# Substitutions in a nanobody against Borreliaceae methyltransferase G

The surface covered by this nanobody was a largely helical patch of ribosomal RNA small subunit methyltransferase G from Borreliaceae. It mixed hydrophobic and charged side chains, with an acidic loop alongside. All structures and binding effects here were computed, and none was tested experimentally.

Target sequence: MISDIEFALSEHNFQFAYKDLQKINLYIKRILLLNTRFNLISNSNSNFNSILNLHVIDSLLGLSTVKEINPSEVLDVGSGAGFPGIILAIFDSSRKYYLLERSKKKSTFLKMIKLELDLENVKILEYEIEKEKKKYEFITIRAFRNMNEYALILKNLLKGGGLIMAYKGKFDRINLEVNQIKNLFSKIEVKSLNSKLRVDRNLVLLYR

Starting nanobody (VHH, 112 residues): EVQLVESGGGLVQAGGSLRLSCVASGIISSRYSQAWYRQPPGNERDWVATIGKSGGHYADSVKGRFTVSRDNAKNTLYLQMNSLEPEDTATYYCWDIKRQIWGQGTLVTVSS

In silico complex, binder last:
């Protein structure tokens, strides 16, 4: 609950206001309440602590990179239940976040959450990525797919000097995927997220 | 100290209409989003509609049939329910997002 959220954030040295704790608490409760209807997360991870640690905290570990790059806007592709896009938007309220989700069901959930959490810095885009014409300095993605399935499409949505930040799992898998796409990007960086979470979490930064 | 009181539920035949009201007792800011949820018998509470600054958003199952509205002067949230079907049978709850409180609910029964 609120105290569990506060403990987890403090344990990872995140800065927060009480209103951020309230928003996270409500968000987790709504995922738990509505998961059966909207298929937001897997049933095996459908509990408060799993959502907090595997999704909320995991999402936040990319926030420092967003702030370092300091883009005017961020595109979150395939947002699903809102990870990482909703979480980043809560803690980075002065930056505009576009959450692209083609599923009518999931985009409807995201629109409801935007209203219930009062997230004025969030815009939900309910269409396929191929219809996006705008270019971005910073794109986030947390997907189950191999990076080679989306890397070129997302690269074409980057402004010059922009990057894709991909949330990935095991390093062995990342190495295989990077070898398939390394010629598309000027630089690829892998940052470990394992220090206080699970050992198999990494960010992959794909620079145009 | 703030309580939400729903009213307007009852028994109605399929195809009929009902208007639900949710009145807040005490002082409530009307600037925040408010919502309707419903709990069918034997099922979990489910989202119906949310009204924000720019209008209402609806679950697919009620879109086109239900309309959420708000009277800020009376601090009252409304749900107009048209073309009711037996599947709409549920206890309907209003939700105050700012205070994170539920009303006590009002029962709607739609008979065939």
């Amino acid at each position: 609950m609120i105290s569990d959220i506060e403990f987890a954030l403090s344990e990872h040295n995140f800065q927060f206001a009480y209103k951020d704790l309230q928003k996270i608490n409500l968000y987790i409760k709504r995922i738990l309440l509505l998961n059966t209807r909207f298929n937001l997360i897997s049933n095996s991870n459908s509990n408060f602590n799993s959502i907090l640690n595997l999704h909320v905290i995991d999402s936040l570990l990319g926030l420092s990179t967003v702030k370092e790059i300091n883009p005017s806007e961020v595109l979150d592709v395939g947002s699903g239940a809102g990870f990482p896009g909703i979480i980043l938007a809560i803690f980075d309220s002065s930056r505009k976040y576009y959450l692209l989700e083609r599923s009518k069901k999931k985009s409807t959930f995201l629109k409801m959450i935007k209203l219930e959490l009062d997230l004025e810095n969030v815009k939900i885009l309910e269409y396929e990525i191929e219809k996006e014409k705008k270019k971005y300095e910073f794109i986030t993605i947390r997907a189950f797919r191999n990076m080679n399935e989306y890397a070129l499409i997302l690269k074409n949505l980057l402004k010059g000097g922009g990057l894709i930040m991909a949330y990935k799992g095991k390093f062995d898998r990342i190495n295989l995927e990077v070898n398939q796409i390394k010629n598309l990007f000027s630089k690829i960086e892998v940052k470990s997220l394992n220090s206080k979470l699970r050992v198999d979490r990494n960010l992959v930064l794909l620079y145009r | 100290e703030v309580q939400l009181v729903e009213s307007g539920g009852g028994l109605v035949q399929a195809g009929g209409s009902l208007r639900l009201s949710c009145v807040a007792s005490g002082i409530i800011s009307s600037r925040y989003s408010q919502a309707w949820y419903r709990q069918p018998p034997g099922n979990e509470r489910d989202w119906v509609a949310t009204i924000g600054k720019s209008g209402g958003h609806y679950a697919d199952s009620v879109k086109g049939r239900f309309t959420v509205s708000r009277d800020n002067a009376k601090n009252t949230l409304y749900l107009q329910m048209n073309s009711l079907e037996p599947e709409d049978t549920a206890t309907y709850y209003c939700w105050d997002i700012k205070r994170q409180i539920w009303g006590q609910g009002t029962l709607v029964t739609v008979s065939s």

Numbering runs sequentially along each chain and follows no antibody scheme.

In the starting model, the binder's framework residue Tyr37 lay against target Arg30 and Leu33, while its Trp47 covered target Leu34, Thr108 and Met112. Binder Asp46 and Lys53 formed salt bridges with target Arg37 and Glu120, respectively. Each variant was built from, and compared with, the best design so far, called the working design.

## p.Ile97His

The predicted outcome of p.Ile97His was a large loss of binding. Binder Ile97, in CDR3, had rested against target Glu116, but with histidine the complex could not be modelled reliably. The rigid, polar ring may have fitted that space poorly. Isoleucine stayed.

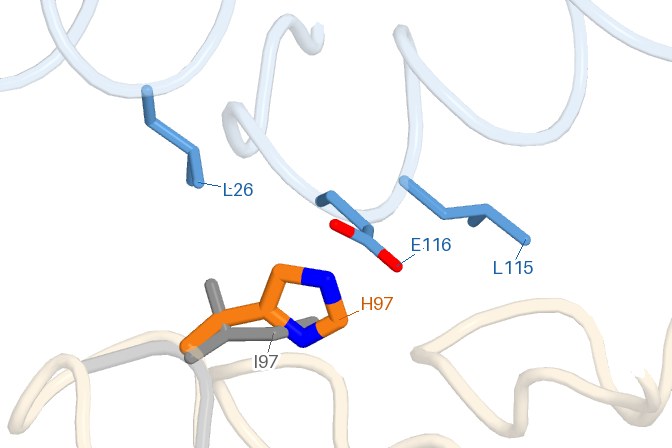
The p.Ile97His variant laid onto the earlier pose near target Leu26, Leu115 and Glu116, with the old side chain gray, the new one orange and target residues blue. Each close-up shows one of several predicted models, with close polar atoms joined by dashes; the description keeps to bonds found in a majority of the models.

## p.Tyr32Asp

For p.Tyr32Asp, the prediction was reduced binding. Tyr32 in the binder's CDR1 had grazed target Asp118, whereas aspartate made no lasting contact. Removing the ring and putting a negative charge near an acidic loop were both plausible costs, and the substitution was dropped.

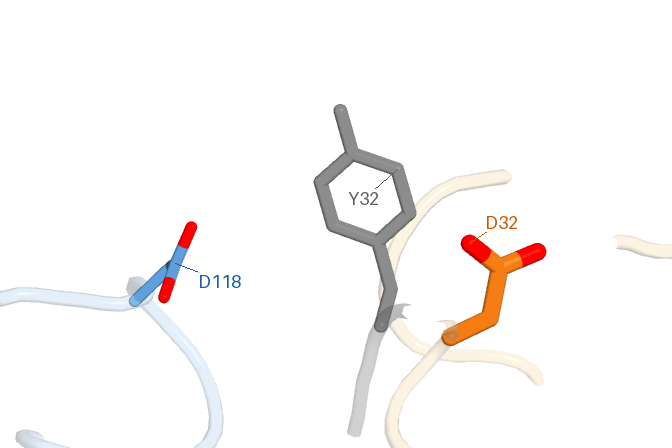
Close-up of p.Tyr32Asp with target Asp118.

## p.Tyr32Asn, p.Ser33Met and p.Thr50Phe

The binder bearing p.Tyr32Asn, p.Ser33Met and p.Thr50Phe was predicted to engage the target far less tightly than the working design, and it had no dependable pose. Previously, binder Tyr32 had skimmed target Asp118, Ser33 had hydrogen-bonded to the backbone of target Leu115, and Thr50 in CDR2 had leaned on that leucine. Larger side chains could have crowded Leu115, but no single change could be blamed. None was kept.

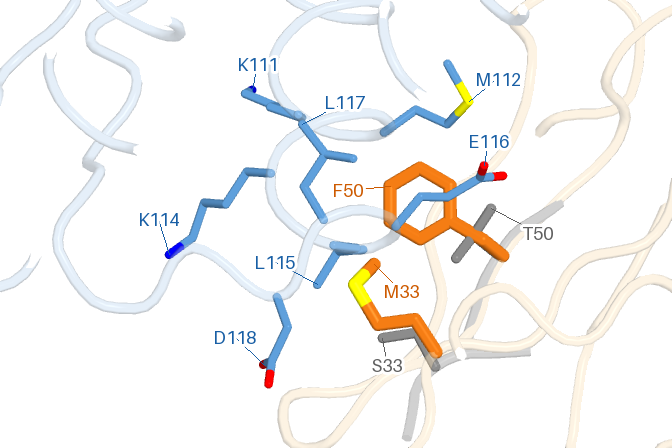
Substitutions p.Thr50Phe and p.Ser33Met laid onto the earlier pose, near target Met112, Leu115, Glu116 and Asp118.

## p.Ser33Val

The p.Ser33Val substitution was roughly neutral for predicted affinity. Lacking a hydroxyl, valine gave up the hydrogen bond from binder Ser33 to the target's Leu115 backbone and found no consistent contact instead. That bond therefore seemed dispensable, although serine remained in the working design.

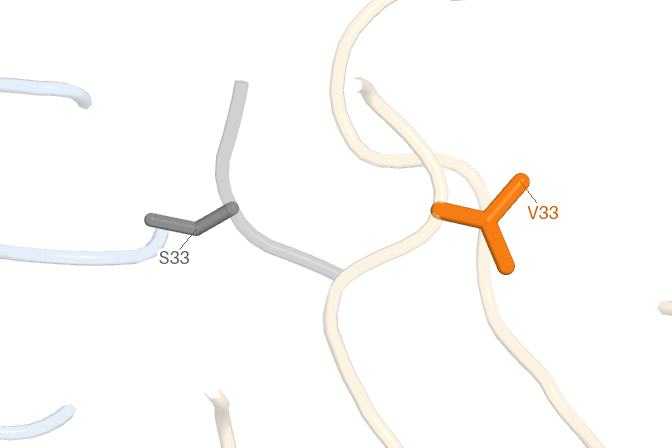
Close-up of p.Ser33Val, with the old binder laid onto the new pose and no target residue near enough to draw.

## p.Ile97Thr

Modelled binding after p.Ile97Thr improved. Threonine sat against target Glu116 as isoleucine had, and salt bridges appeared elsewhere, from binder Arg31 to target Asp118 and from binder Asp60 to target Lys104. Threonine keeps isoleucine's branched shape but is smaller and more polar, which may have suited the neighbouring carboxylate and let the binder settle. This became the working design.

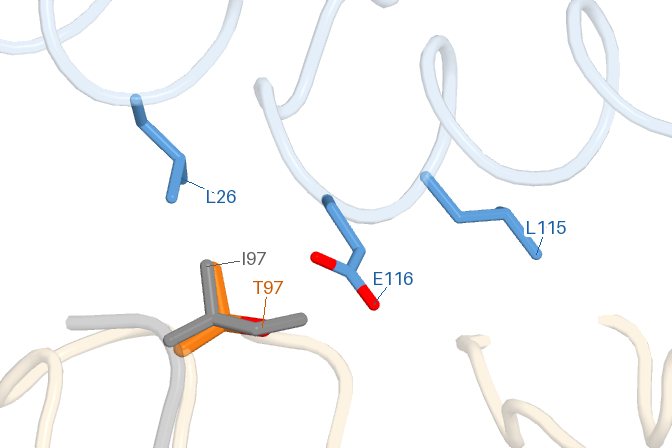
Close-up of p.Ile97Thr with target Leu26, Leu115 and Glu116.

## p.Ser33Thr, p.Ala35Gly and p.Thr50Lys

Modelled with the target, the variant combining p.Ser33Thr, p.Ala35Gly and p.Thr50Lys seemed a much weaker binder. Binder Ser33 and Thr50 had both contacted target Leu115, and Ala35 in CDR1 had just reached target Glu116. Afterwards, no trustworthy placement emerged. A long, charged lysine beside a leucine was one suspect and a backbone loosened by glycine another, but their effects were inseparable. All were discarded.

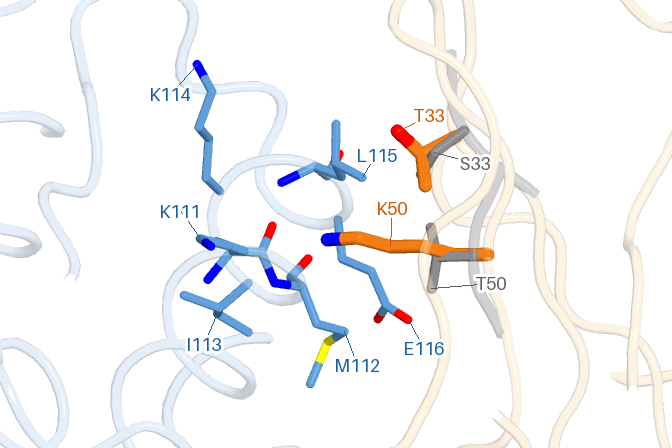
Substitutions p.Thr50Lys and p.Ser33Thr laid onto the earlier pose, near target Lys111, Met112, Leu115 and Glu116.

## p.Gln100Glu

The computed result of p.Gln100Glu was a large drop in binding. Gln100 in the binder's CDR3 had only brushed target Gln22 and Leu26, yet the glutamate variant could not be positioned with confidence. The change adds a negative charge at nearly constant size, but such marginal contacts did not explain the result. Glutamine was retained.

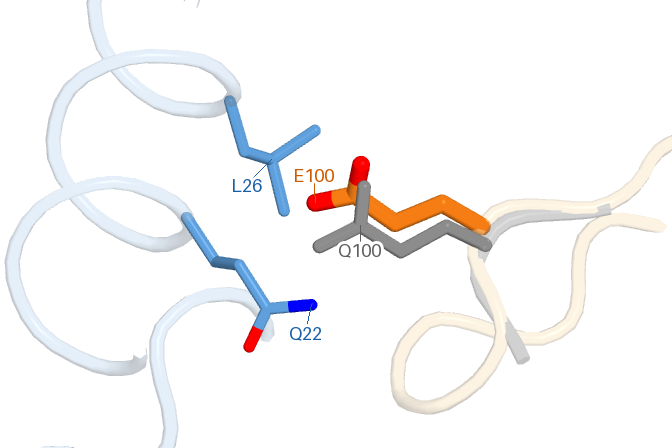
The p.Gln100Glu variant laid onto the earlier pose beside target Gln22 and Leu26.

## p.Tyr32Gln, p.Ser33Gln and p.Trp95Tyr

Taken together, p.Tyr32Gln, p.Ser33Gln and p.Trp95Tyr were predicted to reduce binding sharply. Binder Trp95, in CDR3, had lain across target Leu26 and Arg30, with Ser33 at target Leu115 and Tyr32 just within reach of target Asp118.

The variant adopted a different pose. Its Gln33 hydrogen-bonded to target Glu6 and the Ser3 backbone and rested on Phe7, its Tyr95 stacked against and hydrogen-bonded to target Tyr18, and its Gln32 had no stable partner. Losing the broad tryptophan ring may have undermined the original pose, though that change was not isolated. The variant was set aside.

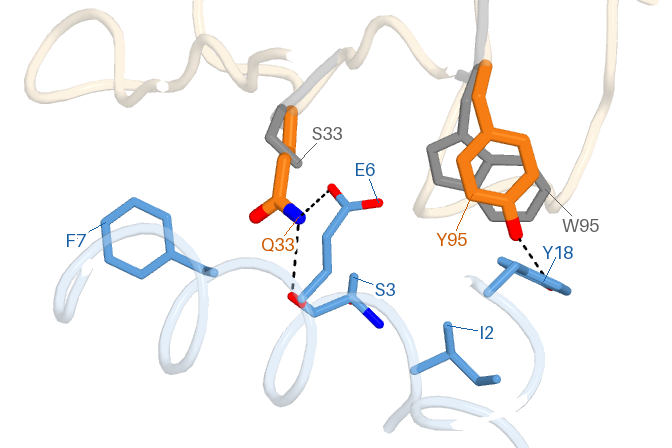
Substitutions p.Trp95Tyr and p.Ser33Gln near target Ser3, Glu6, Phe7 and Tyr18, with the old binder laid onto the new pose.

## p.Lys98Arg

The binder carrying p.Lys98Arg was expected to engage the target about as tightly as the working design. Neither lysine nor arginine made a persistent contact from this CDR3 position, and both are positively charged. The salt bridge between binder Asp60 and target Lys104 disappeared without evident cost. The substitution was not adopted.

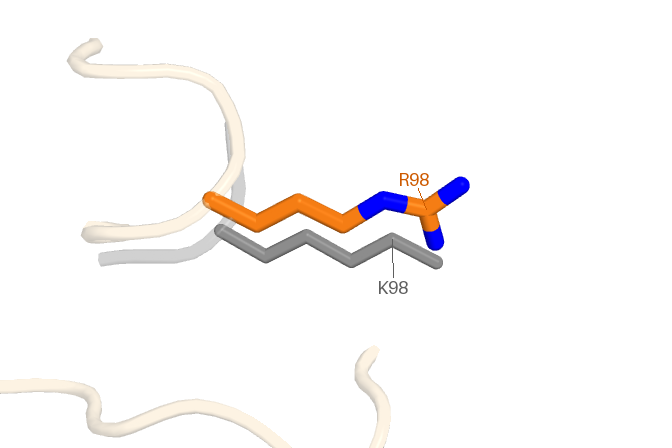
Close-up of p.Lys98Arg, with no target residue close enough to show.

## p.Tyr58Phe

The p.Tyr58Phe substitution left predicted affinity essentially unchanged. Either ring at this CDR2 position made only glancing contact with target Thr108, suggesting that the tyrosine hydroxyl contributed little. The working design kept Tyr58.

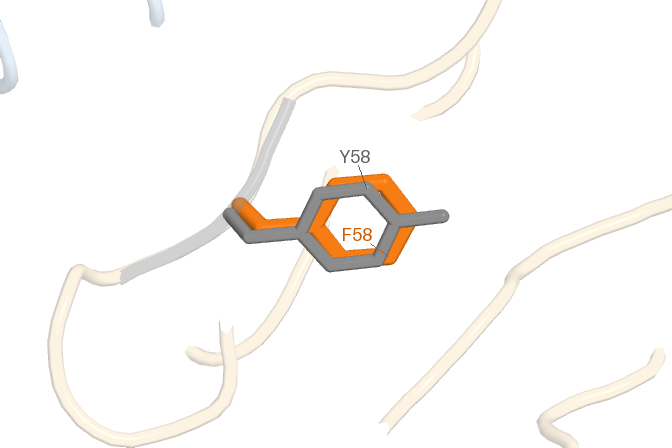
Close-up of p.Tyr58Phe, with no target residue within drawing range.

## p.Thr50Asp

Predicted binding after p.Thr50Asp fell steeply. Binder Thr50 had pressed against target Leu115, and the aspartate variant gave no reliable complex. Aspartate is similar in size, so the likelier problem was a charge shielded from water beside a leucine, with target Glu116 also nearby. Threonine stayed.

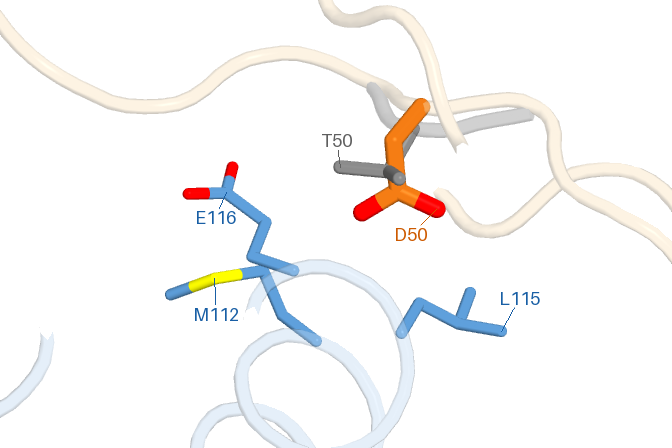
The p.Thr50Asp variant laid onto the earlier pose near target Met112, Leu115 and Glu116.

## p.His57Val

In the modelled complex, the p.His57Val variant appeared to be a much stronger binder. In the working design, CDR2 residue His57 had hydrogen-bonded to the backbone of target Thr108 and lain against Thr108, Lys111 and Met112. Valine kept only the contact with Lys111.

A shorter contact list thus went with a better prediction. A compact hydrophobic group may have suited the hydrocarbon stem of that lysine, while histidine's hydrogen bond may not have repaid the cost of burying a polar ring. Val57 was carried forward.

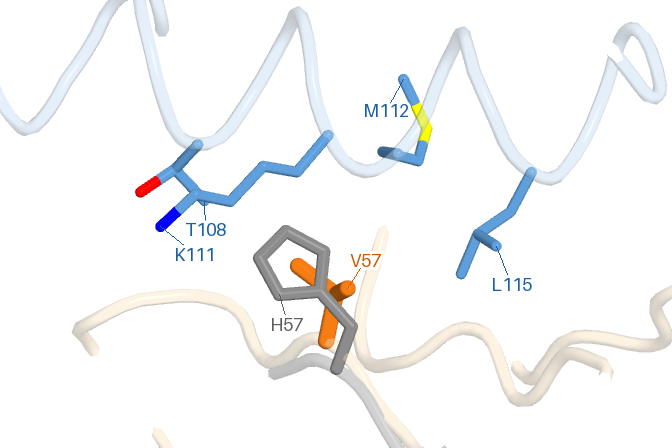
Close-up of p.His57Val with target Thr108, Lys111, Met112 and Leu115.

## p.Gly56Thr, p.Lys98Arg and p.Gln100Glu

The predicted outcome of combining p.Gly56Thr, p.Lys98Arg and p.Gln100Glu was a gain in binding. Binder Thr56, in CDR2, grazed target Leu115, where glycine had made no regular contact. Arg98 remained unengaged, and the light contact at binder position 100 moved from target Gln22 and Leu26 to Asn25 and Lys29.

Elsewhere, binder Glu44 gained a hydrogen bond to target Thr36, and binder Trp95 gained one to target Glu116. Binder Arg31 lost its salt bridges to target Asp118 and Glu120, and binder Tyr32 came away from Asp118.

Glu100 may have benefited from the positive charge of Lys29, but it had fared very badly alone in an earlier background, so its effect apparently depended on context. No single substitution could take the credit, and all three entered the working design.

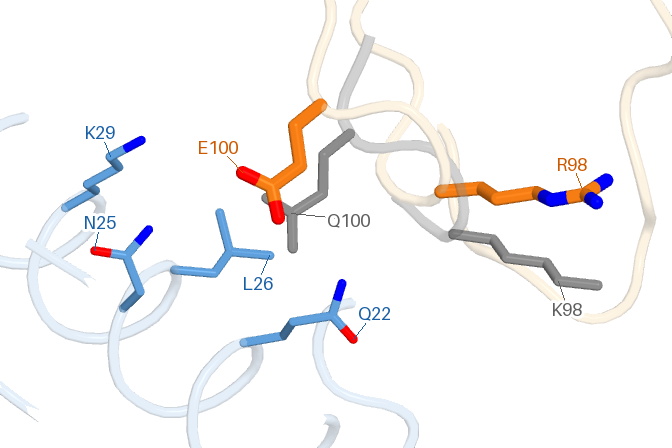
Close-up of p.Gln100Glu and p.Lys98Arg with target Gln22, Asn25, Leu26 and Lys29.

## p.Thr56Val

For p.Thr56Val, the prediction was no real change in binding. Valine has nearly the same shape as threonine and skimmed target Leu115 just as lightly. The hydroxyl at binder position 56 therefore looked unimportant, and Thr56 was left in place.

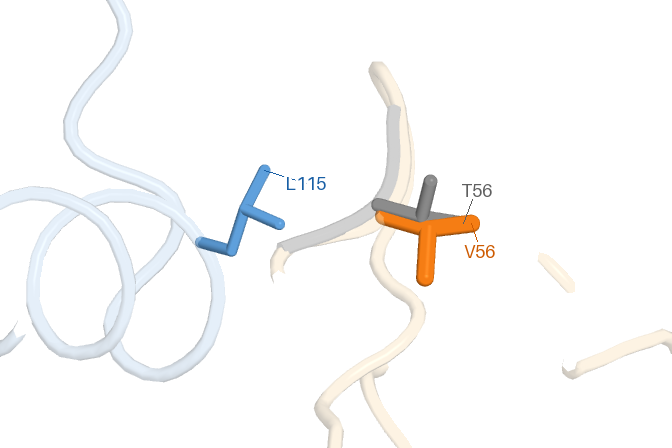
Close-up of p.Thr56Val beside target Leu115.

## p.Thr50Trp

The binder with p.Thr50Trp was predicted to hold the target far less tightly than the working design. Binder Thr50 by now only brushed target Met112 and Leu115, yet tryptophan left no convincing pose. Light contact evidently did not mean spare room. Alongside the aspartate result, this suggested a site that tolerated neither bulk nor negative charge. Tryptophan was rejected.

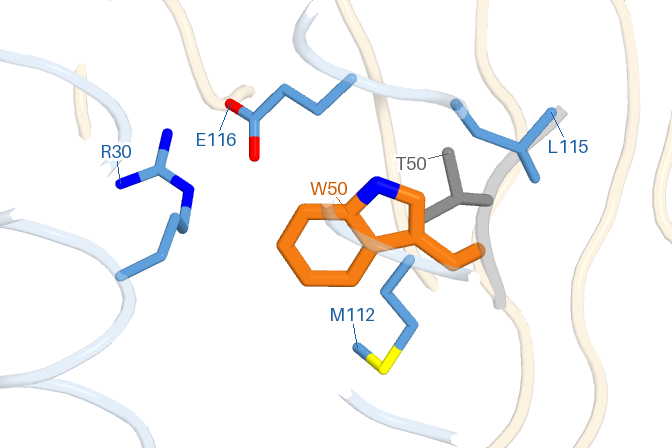
The p.Thr50Trp variant laid onto the earlier pose among target Arg30, Met112, Leu115 and Glu116.

## p.Lys53Arg, p.Gly55His and p.Tyr58Arg

The CDR2 substitutions p.Lys53Arg, p.Gly55His and p.Tyr58Arg together reduced predicted affinity. Binder Arg53 kept the salt bridge to target Glu120 and added one to Asp118. His55 lay against target Leu115, which glycine had only grazed, and Arg58 stayed in marginal contact with target Thr108. These richer contacts did not account for the loss. Replacing glycine might have strained the loop, but that was not tested separately. None was carried forward.

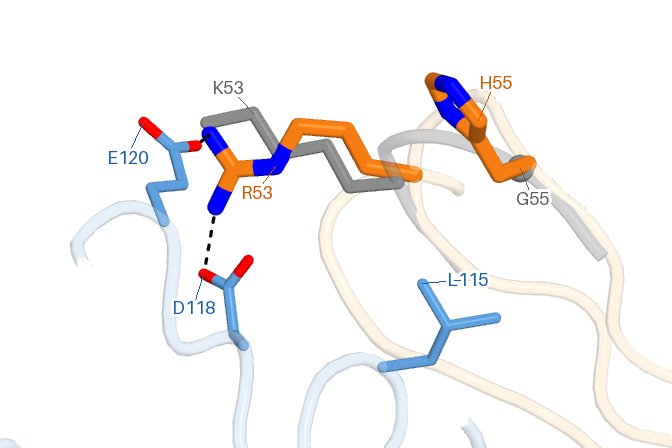
Close-up of p.Lys53Arg and p.Gly55His with target Leu115, Asp118 and Glu120.

## p.Tyr58Asp

Computed binding after p.Tyr58Asp was about the same. Aspartate brushed target Thr108 as tyrosine had, while binder Trp95 lost its contact with target Leu26. Tolerance of both phenylalanine and aspartate suggested that binder position 58 was peripheral. Tyrosine remained.

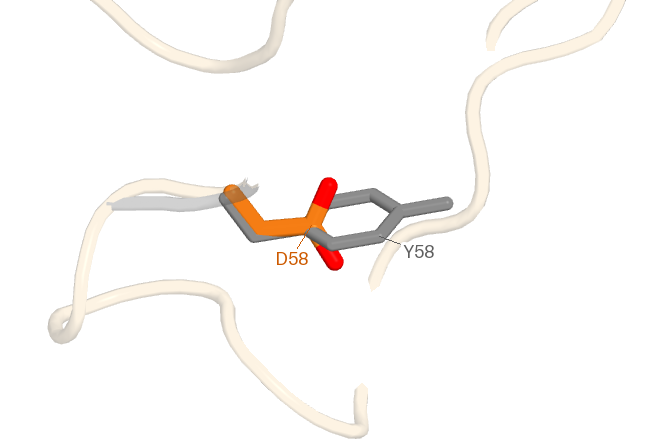
Close-up of p.Tyr58Asp, with no target residue near enough to appear.

## p.Gly52Ser

Modelled in the complex, the p.Gly52Ser variant seemed no different as a binder. Serine, like glycine at this CDR2 position, scarcely reached target Leu115. Binder Lys53 gained a salt bridge to target Asp118 while binder Thr97 lost contact with target Glu116, changes that may have been minor or offsetting. Glycine was kept.

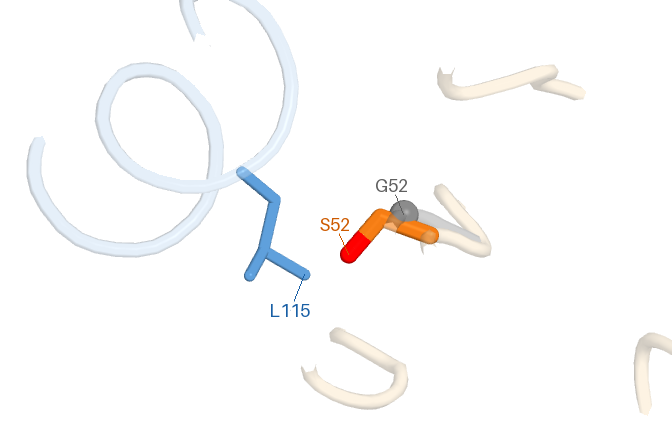
Close-up of p.Gly52Ser beside target Leu115.

## The resulting design

The best design overall carried p.Gly56Thr, p.His57Val, p.Ile97Thr, p.Lys98Arg and p.Gln100Glu. It was predicted to bind far better than the starting nanobody, and its interface was modelled with confidence.

Final sequence: EVQLVESGGGLVQAGGSLRLSCVASGIISSRYSQAWYRQPPGNERDWVATIGKSGTVYADSVKGRFTVSRDNAKNTLYLQMNSLEPEDTATYYCWDTRREIWGQGTLVTVSS

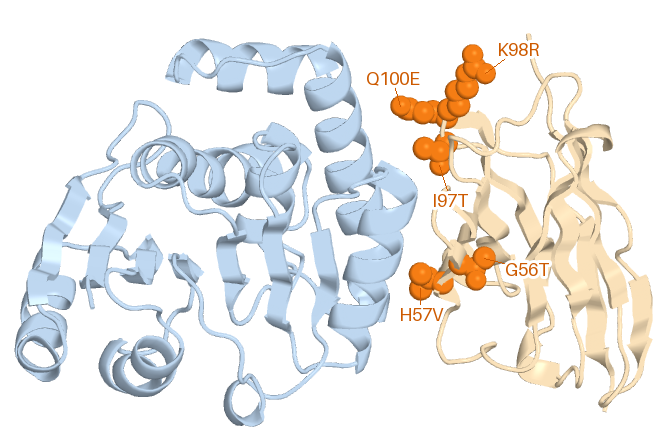
The whole final complex, with the target pale blue, the binder pale orange and side chains that differ from the start shown as orange spheres.

## What this target wants from a binder

The predictions favored a design with aromatic residues over the helical patch. Binder Tyr37 covered target Arg30 and Leu33, Trp102 also met Leu33, and Trp47 spanned target Leu34, Phe38, Thr108 and Met112. Binder Trp95 lay on target Leu26 and Arg30 and hydrogen-bonded to Glu116. Polar links ran from binder Glu44 to target Thr36, Asp46 to target Arg37, and Lys53 to target Glu120. None of these positions was varied alone, so their roles were inferred mainly from the structures.

The clearest predicted preferences were for compact, branched side chains: valine at binder position 57 against target Lys111 and Leu115, threonine at 97 beside target Glu116, and the original threonine at 50. Binder positions 33, 52, 56, 58 and 98 tolerated the single substitutions tried, while glutamate at 100 was favored only as part of a combination in a later background.

The predictions argued against bulk or charge at binder position 50, histidine at 57 or 97, and aspartate at 32 near the acidic loop. Around target Leu115, they seemed to favor side chains that fitted the available space over those that simply made more contacts.